Shaping a nanobody against a Clr5 domain-containing protein

A histidine, the very last residue of the target's chain, marks this site, alongside a helix-borne tyrosine, several aliphatic side chains and a short strand. The target is a Clr5 domain-containing protein from Hypoxylaceae, possibly a single domain of it. Every structure and outcome here is computed, and none has been tested in the laboratory.

Target: MEAIQPPETVPTSDTRMTSMIEYRIPSYLVNPENLIRVLRENFQDNYRVKVRNDNYSISTPRKLTKSELIMCH

Starting nanobody: QVQLQESGGGLVQAGDSLRLSCTTSGSTSNIIIMGWFRQAPGEEREFGASITTGGSTRYADSVKGRFTISRDNAKNTVYLQMNSLKAEDTAVYYCAAARVTGSTLVIGMDYWGQGTQVTVSS

Backbone model:
Amino acid sequence: MEAIQPPETVPTSDTRMTSMIEYRIPSYLVNPENLIRVLRENFQDNYRVKVRNDNYSISTPRKLTKSELIMCH
Amino acid sequence: QVQLQESGGGLVQAGDSLRLSCTTSGSTSNIIIMGWFRQAPGEEREFGASITTGGSTRYADSVKGRFTISRDNAKNTVYLQMNSLKAEDTAVYYCAAARVTGSTLVIGMDYWGQGTQVTVSS
Repeated sequence: MEAIQPPETVPTSDTRMTSMIEYRIPSYLVNPENLIRVLRENFQDNYRVKVRNDNYSISTPRKLTKSELIMCH
Repeated sequence: QVQLQESGGGLVQAGDSLRLSCTTSGSTSNIIIMGWFRQAPGEEREFGASITTGGSTRYADSVKGRFTISRDNAKNTVYLQMNSLKAEDTAVYYCAAARVTGSTLVIGMDYWGQGTQVTVSS
């Protein structure tokens, strides 16, 4: 399945966000309160976090930087 | 690549202390977190402690208050000070390191040492 509808979901904010990336961080690498704080600081409400087994599955407009990941510890 | 070398394991009695060391070598600039894990016979490997390059630390509840992770950046070495050891702490202890690259979509512990045996007799 390759059909994606990135630009039709939100009018003006969609034109500023064309794609999200998904990645996983093992739960032993992050403090969940710090993770949420860092995500809100950098992306406001434009992120998603799911718990999957021993991992957090994170969707953001760009990868967290090294400094940002350290702050999630 | 990155190499991790543990040392300091051995046989001790309950109540004793022991300090493990983990020295890193190679291309370490992208390493952001190092940690210690352990695996007892017949058990899954479990998280013990972790430390960031900035000195922030995390501990599993089972070791909190007894174990201390620390870092000497000049020596590229991370330590695990283990106090008040119990028979339940008997395990192979592994050093591990997590890196971040611009192309990686999965973030986790990418490098593992060979393990060092810690045996606590009662």

Residues are numbered sequentially along each chain, without an antibody scheme. In the starting model, the binder's framework residues Phe37 and Phe47 lie against target Tyr28. Its CDR2 surrounds target His73, while Ile32 in CDR1 rests on target Lys66, Leu69 and Ile70. Each step is compared with the incumbent, the best design so far.

What does Ile107Ala/Gly108Ser do in the binder's CDR3? Predicted binding is about the same, and the starting design stays. Ile107 only grazes target Arg24, Pro26 and Leu29, and Gly108 the latter two. The variant has no reliable pose, so its contacts cannot explain the result.

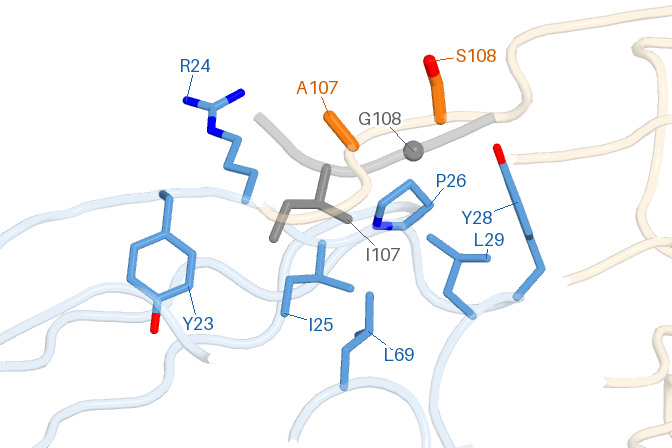
Ile107Ala/Gly108Ser near target Arg24, Pro26 and Leu29, with old side chains in gray, new ones in orange and target residues in blue. In every panel, a dashed line is a polar contact in that particular model; only those that persist from model to model count as bonds in the text.

How does Thr57Glu/Arg58Tyr fare in CDR2? It is predicted to bind worse and is dropped. Thr57 hardly reaches target His73, whereas Arg58 hydrogen bonds to the backbone of target Tyr28 and lies against Val30 and His73. The model cannot place the variant with confidence, and neither change can be blamed alone.

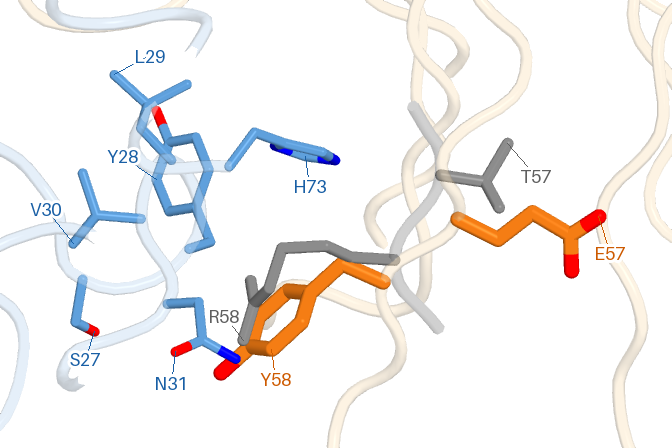
Thr57Glu/Arg58Tyr with target Tyr28, Val30 and His73.

And Ser50Met/Ser103Asp, in CDR2 and CDR3? The pair is predicted to impair binding, so the incumbent stands. Ser50 hydrogen bonds to target His73, and Ser103 makes a backbone hydrogen bond with target Lys63. Methionine lacks serine's hydroxyl, which may matter, but the new pose is uncertain and the two effects are entangled.

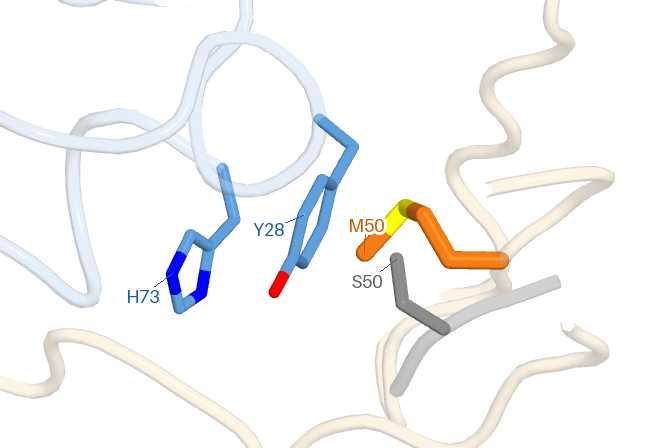
Ser50Met with target Tyr28 and His73.

What follows from Leu105Asn in CDR3? This design is predicted to bind better and becomes the incumbent. Leu105 only brushes target Tyr23 and Lys63, while Asn105 forms a backbone-to-backbone hydrogen bond with target Arg24. The less greasy side chain may let the loop settle along the target's strand.

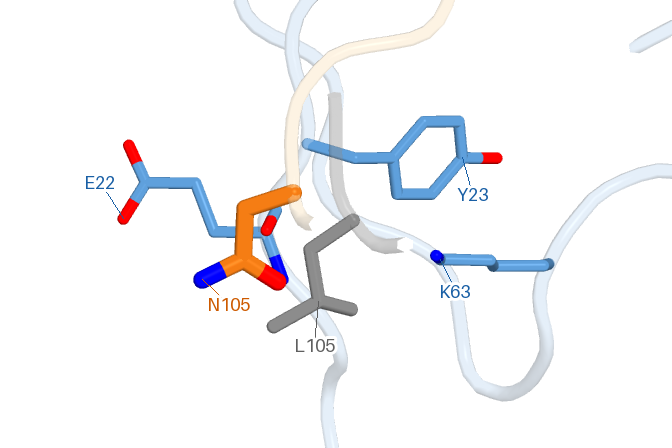
Leu105Asn beside target Glu22, Tyr23 and Lys63.

What happens with Arg58Ile in CDR2? Predicted binding is essentially unchanged, and arginine stays. Isoleucine covers target Val30 and His73 as arginine does, suggesting that nonpolar contact matters more here than charge. Elsewhere, binder Ser56 gains a hydrogen bond to the His73 backbone, while Ile32 leaves target Leu69 and Ile107 leaves target Tyr23.

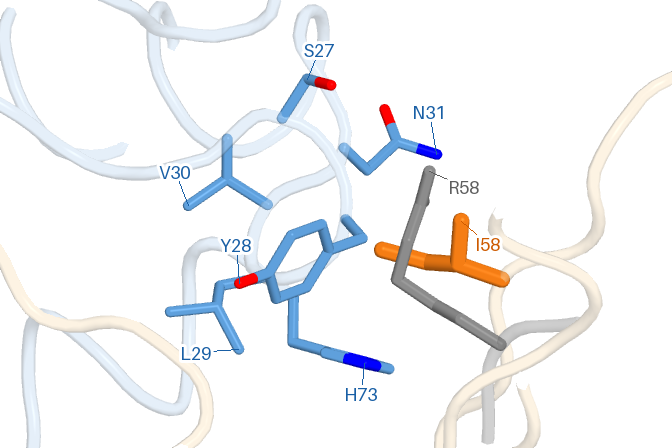
Arg58Ile with target Val30 and His73.

How does the CDR3 change Met109Tyr turn out? It is predicted to bind worse and is set aside. Met109 rests against target Tyr28. A rigid ring may fit there less easily than a flexible chain, though no dependable pose emerges to show it.

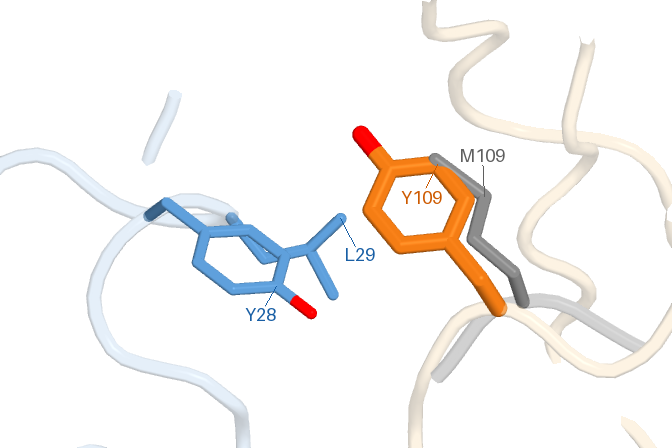
Met109Tyr near target Tyr28 and Leu29.

What about Ala98Val, near the start of CDR3? It is predicted to improve binding and is carried forward. Ala98 has no consistent contact, but valine reaches target Leu29. The added nonpolar contact plausibly outweighs the loss of binder Ile107's contact with target Tyr23.

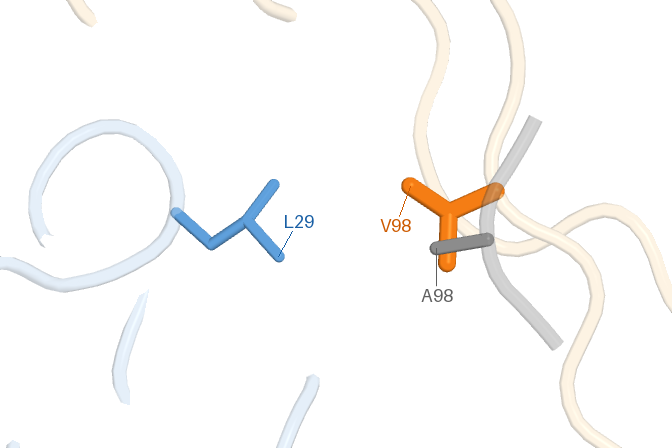
Ala98Val beside target Leu29.

What is the effect of Ser50Val in CDR2? The variant is predicted to bind worse, and serine stays. Valine touches target Tyr28 but gives up the hydrogen bond to His73. Binder Ser56 also loses its bond to His73, and Thr52 its contact with target Ile70, although Ile107 regains Tyr23. A nonpolar group here seems to unsettle CDR2 around the histidine.

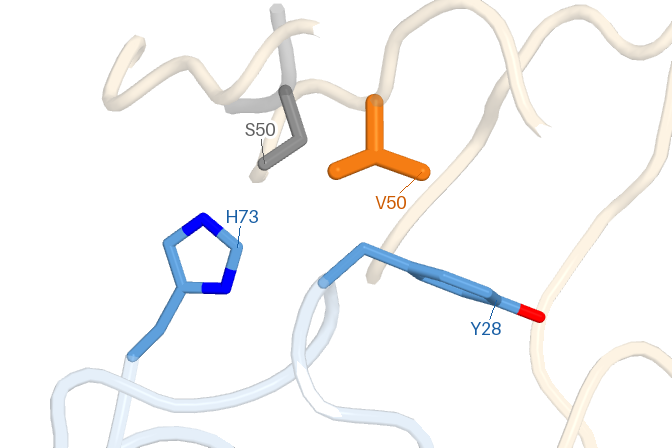
Ser50Val with target Tyr28 and His73.

And Ser56Arg, further along CDR2? It is predicted to impair binding and is not kept. Ser56 touches and hydrogen bonds to target His73. Arginine instead bonds to the backbone of target Ile70 and His73 and lies against Met71, but it also brings a positive charge close to target Arg37. Repulsion may outweigh the new contacts.

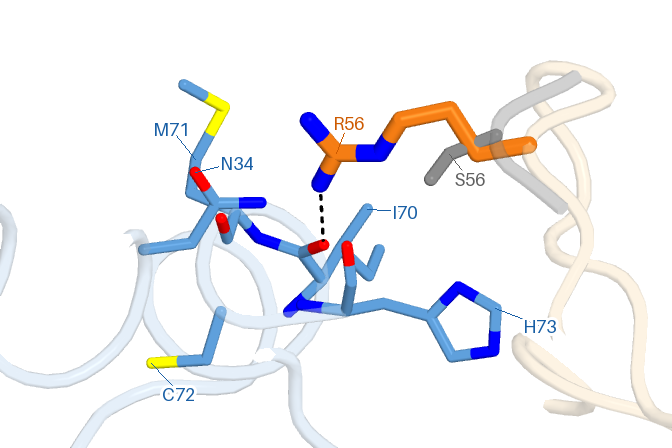
Ser56Arg with target Ile70, Met71 and His73.

What does Gly102Asp/Asn105Thr do in CDR3? The pair is predicted to bind far better and becomes the incumbent. Gly102 has no lasting contact, while Asp102 makes a backbone hydrogen bond with target Lys63. Asn105, which in this comparison bonds to Lys63, gives way to a threonine that lies against target Tyr23 and pairs backbone to backbone with Arg24.

Binder Ile107 also gains contact with Arg24, and Arg58 with Leu29, while Ile32, Val98 and Val100 lose contact with target Leu69, Leu29 and Lys66 respectively. Threonine favors strand geometry and aspartate suits lysine-rich surroundings, so either could help, and the credit cannot be divided.

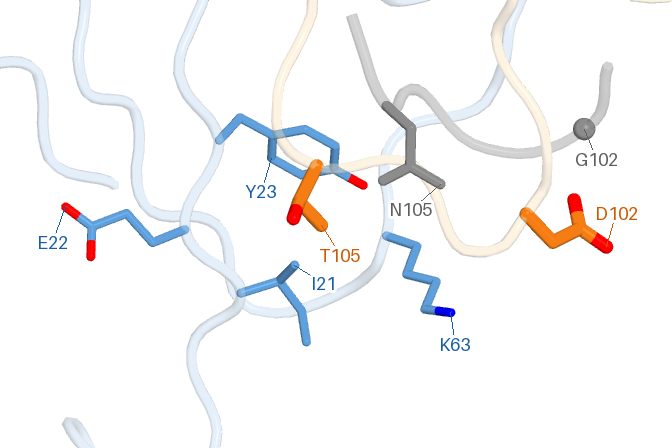
Gly102Asp/Asn105Thr with target Glu22, Tyr23 and Lys63.

How does Thr105Tyr/Met109Trp fare in the same loop? It is predicted to bind far worse and is discarded. Tyr105 keeps the backbone bond with target Arg24 but lies against Ile21 instead of Tyr23. Trp109 hydrogen bonds to target Tyr28 and presses on it and Leu29, which Met109 now only skims. Despite further new contacts, binder Ile107 loses Arg24. The rings may displace the loop, though their separate costs are unknown.

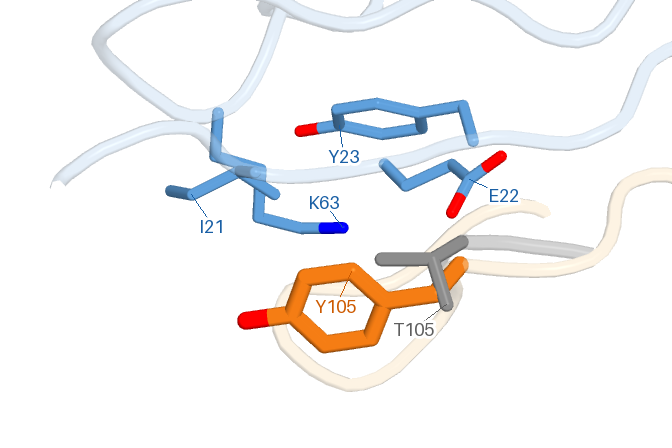
Thr105Tyr with target Ile21, Tyr23 and Lys63.

What about Thr105Trp alone? This design is predicted to bind far worse, so threonine stays. Tryptophan spreads over target Tyr23, Ile25, Lys63, Leu64 and Leu69 and bonds to the Arg24 backbone. Yet threonine's backbone-to-backbone pairing is gone, as are binder Asp102's bond with Lys63 and Val100's contact with Leu69. Bulk here appears to disturb CDR3 more than the extra contact repays.

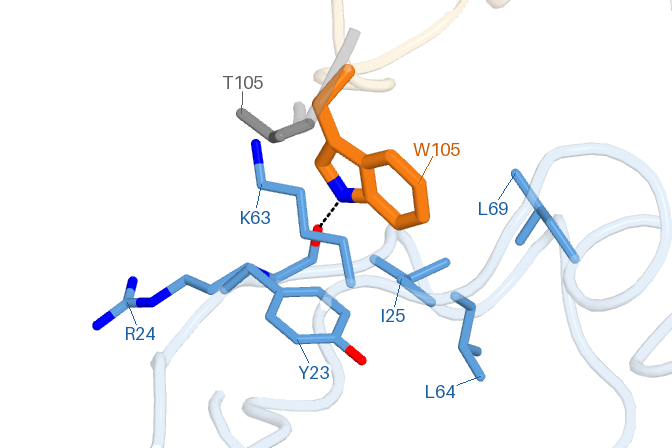
Thr105Trp, with the old binder laid onto the new pose, among target Tyr23, Arg24, Ile25, Lys63, Leu64 and Leu69.

What comes of Ser50Ile in CDR2? It is predicted to impair binding severely and is dropped. Isoleucine cannot make serine's hydrogen bond to target His73, and no trustworthy pose is found. Together with the valine and methionine variants, this suggests a need for a small polar side chain.

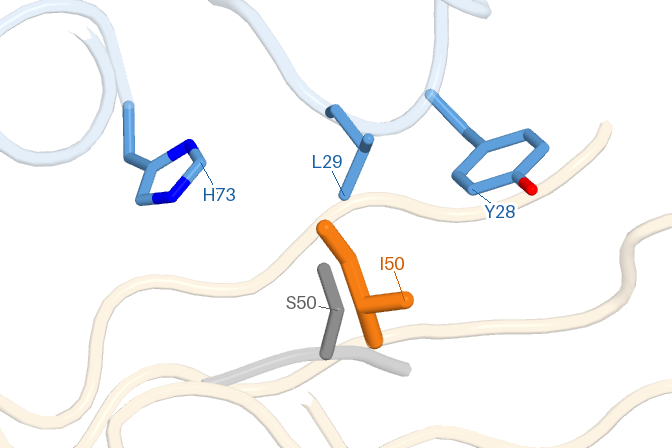
Ser50Ile with target Tyr28, Leu29 and His73.

How does Ile32Met play out in CDR1? The variant is predicted to bind far worse, and the incumbent holds. Both side chains lie against target Lys66 and Ile70, so the local contacts do not explain the drop. Further off, binder Asp102 trades its bond with target Lys63 for one to the Lys66 backbone, and Thr105 leaves Tyr23. The stiffer, branched isoleucine may help hold CDR3 in position.

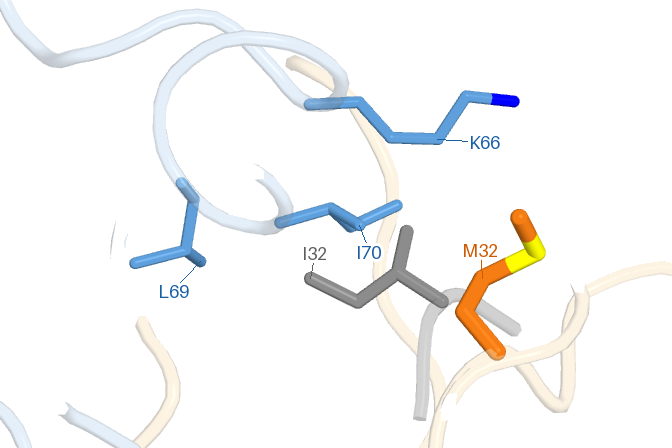
Ile32Met with target Lys66, Leu69 and Ile70.

What does Thr52Asn/Ser56Gly do in CDR2? Predicted binding is much the same, and the pair is not adopted. Asn52 keeps threonine's contacts with target Ile70 and His73 and adds a hydrogen bond to His73, while Gly56 loses serine's bond to that residue. Binder Ile33, Val98 and Met109 gain contacts too, without evident benefit.

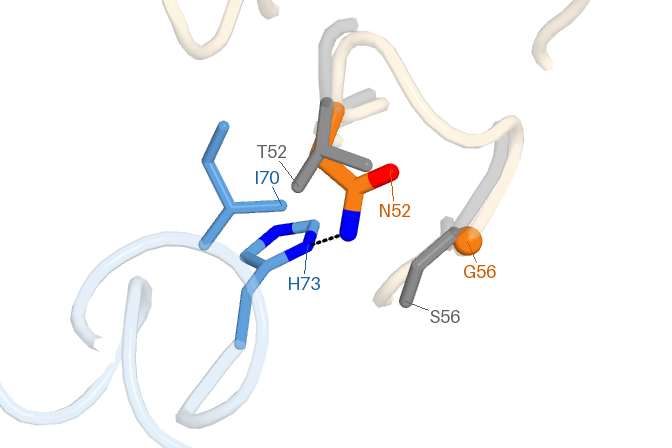
Thr52Asn/Ser56Gly with target Ile70 and His73.

And Ser56Gly by itself? Predicted binding again stays about level, and the incumbent remains. Glycine scarcely reaches target His73, so serine's hydrogen bond looks dispensable even without Asn52. The cost of arginine here therefore probably comes from what it adds.

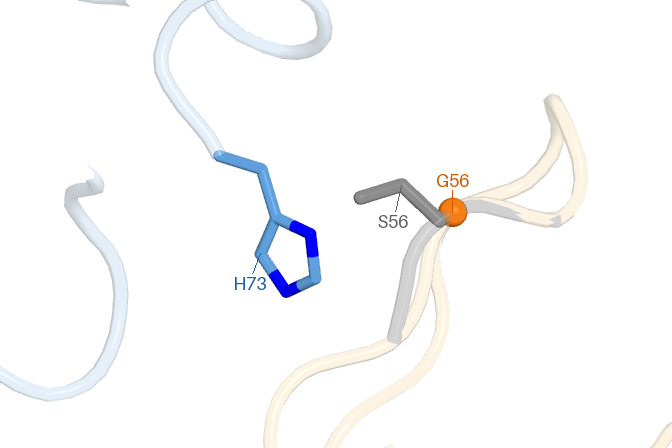
Ser56Gly beside target His73.

The best design overall carries Ala98Val/Gly102Asp/Leu105Thr. It is predicted to bind far better than the start, with a confidently modelled interface.

Final nanobody: QVQLQESGGGLVQAGDSLRLSCTTSGSTSNIIIMGWFRQAPGEEREFGASITTGGSTRYADSVKGRFTISRDNAKNTVYLQMNSLKAEDTAVYYCAAVRVTDSTTVIGMDYWGQGTQVTVSS

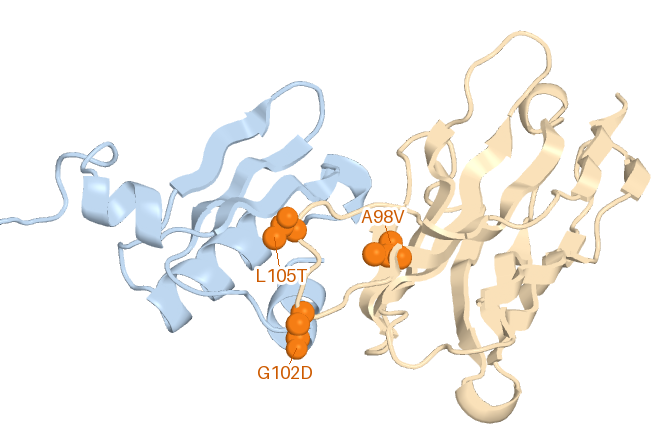
The whole final complex, with the target in pale blue, the binder in pale orange and side chains that differ from the start as orange spheres.

What does this target want from a binder? The predictions favor a CDR3 that pairs with the backbone of target Arg24 through binder Thr105 and Ile107, with Asp102 beside target Lys63. They favor small, polar Ser50 facing target His73 and branched Ile32 against target Lys66 and Ile70. Binder Phe37 and Phe47, never varied, supply the aromatic surface for target Tyr28. Valine is favored over alanine at binder position 98, though its contact with target Leu29 comes and goes.

Binder positions 52, 56 and 58 look more forgiving, tolerating asparagine, glycine and isoleucine respectively in the designs tried. The predictions disfavor nonpolar replacements at 50, arginine at 56, methionine at 32 and aromatic rings at 105 or 109, even where those side chains make more contact with the target.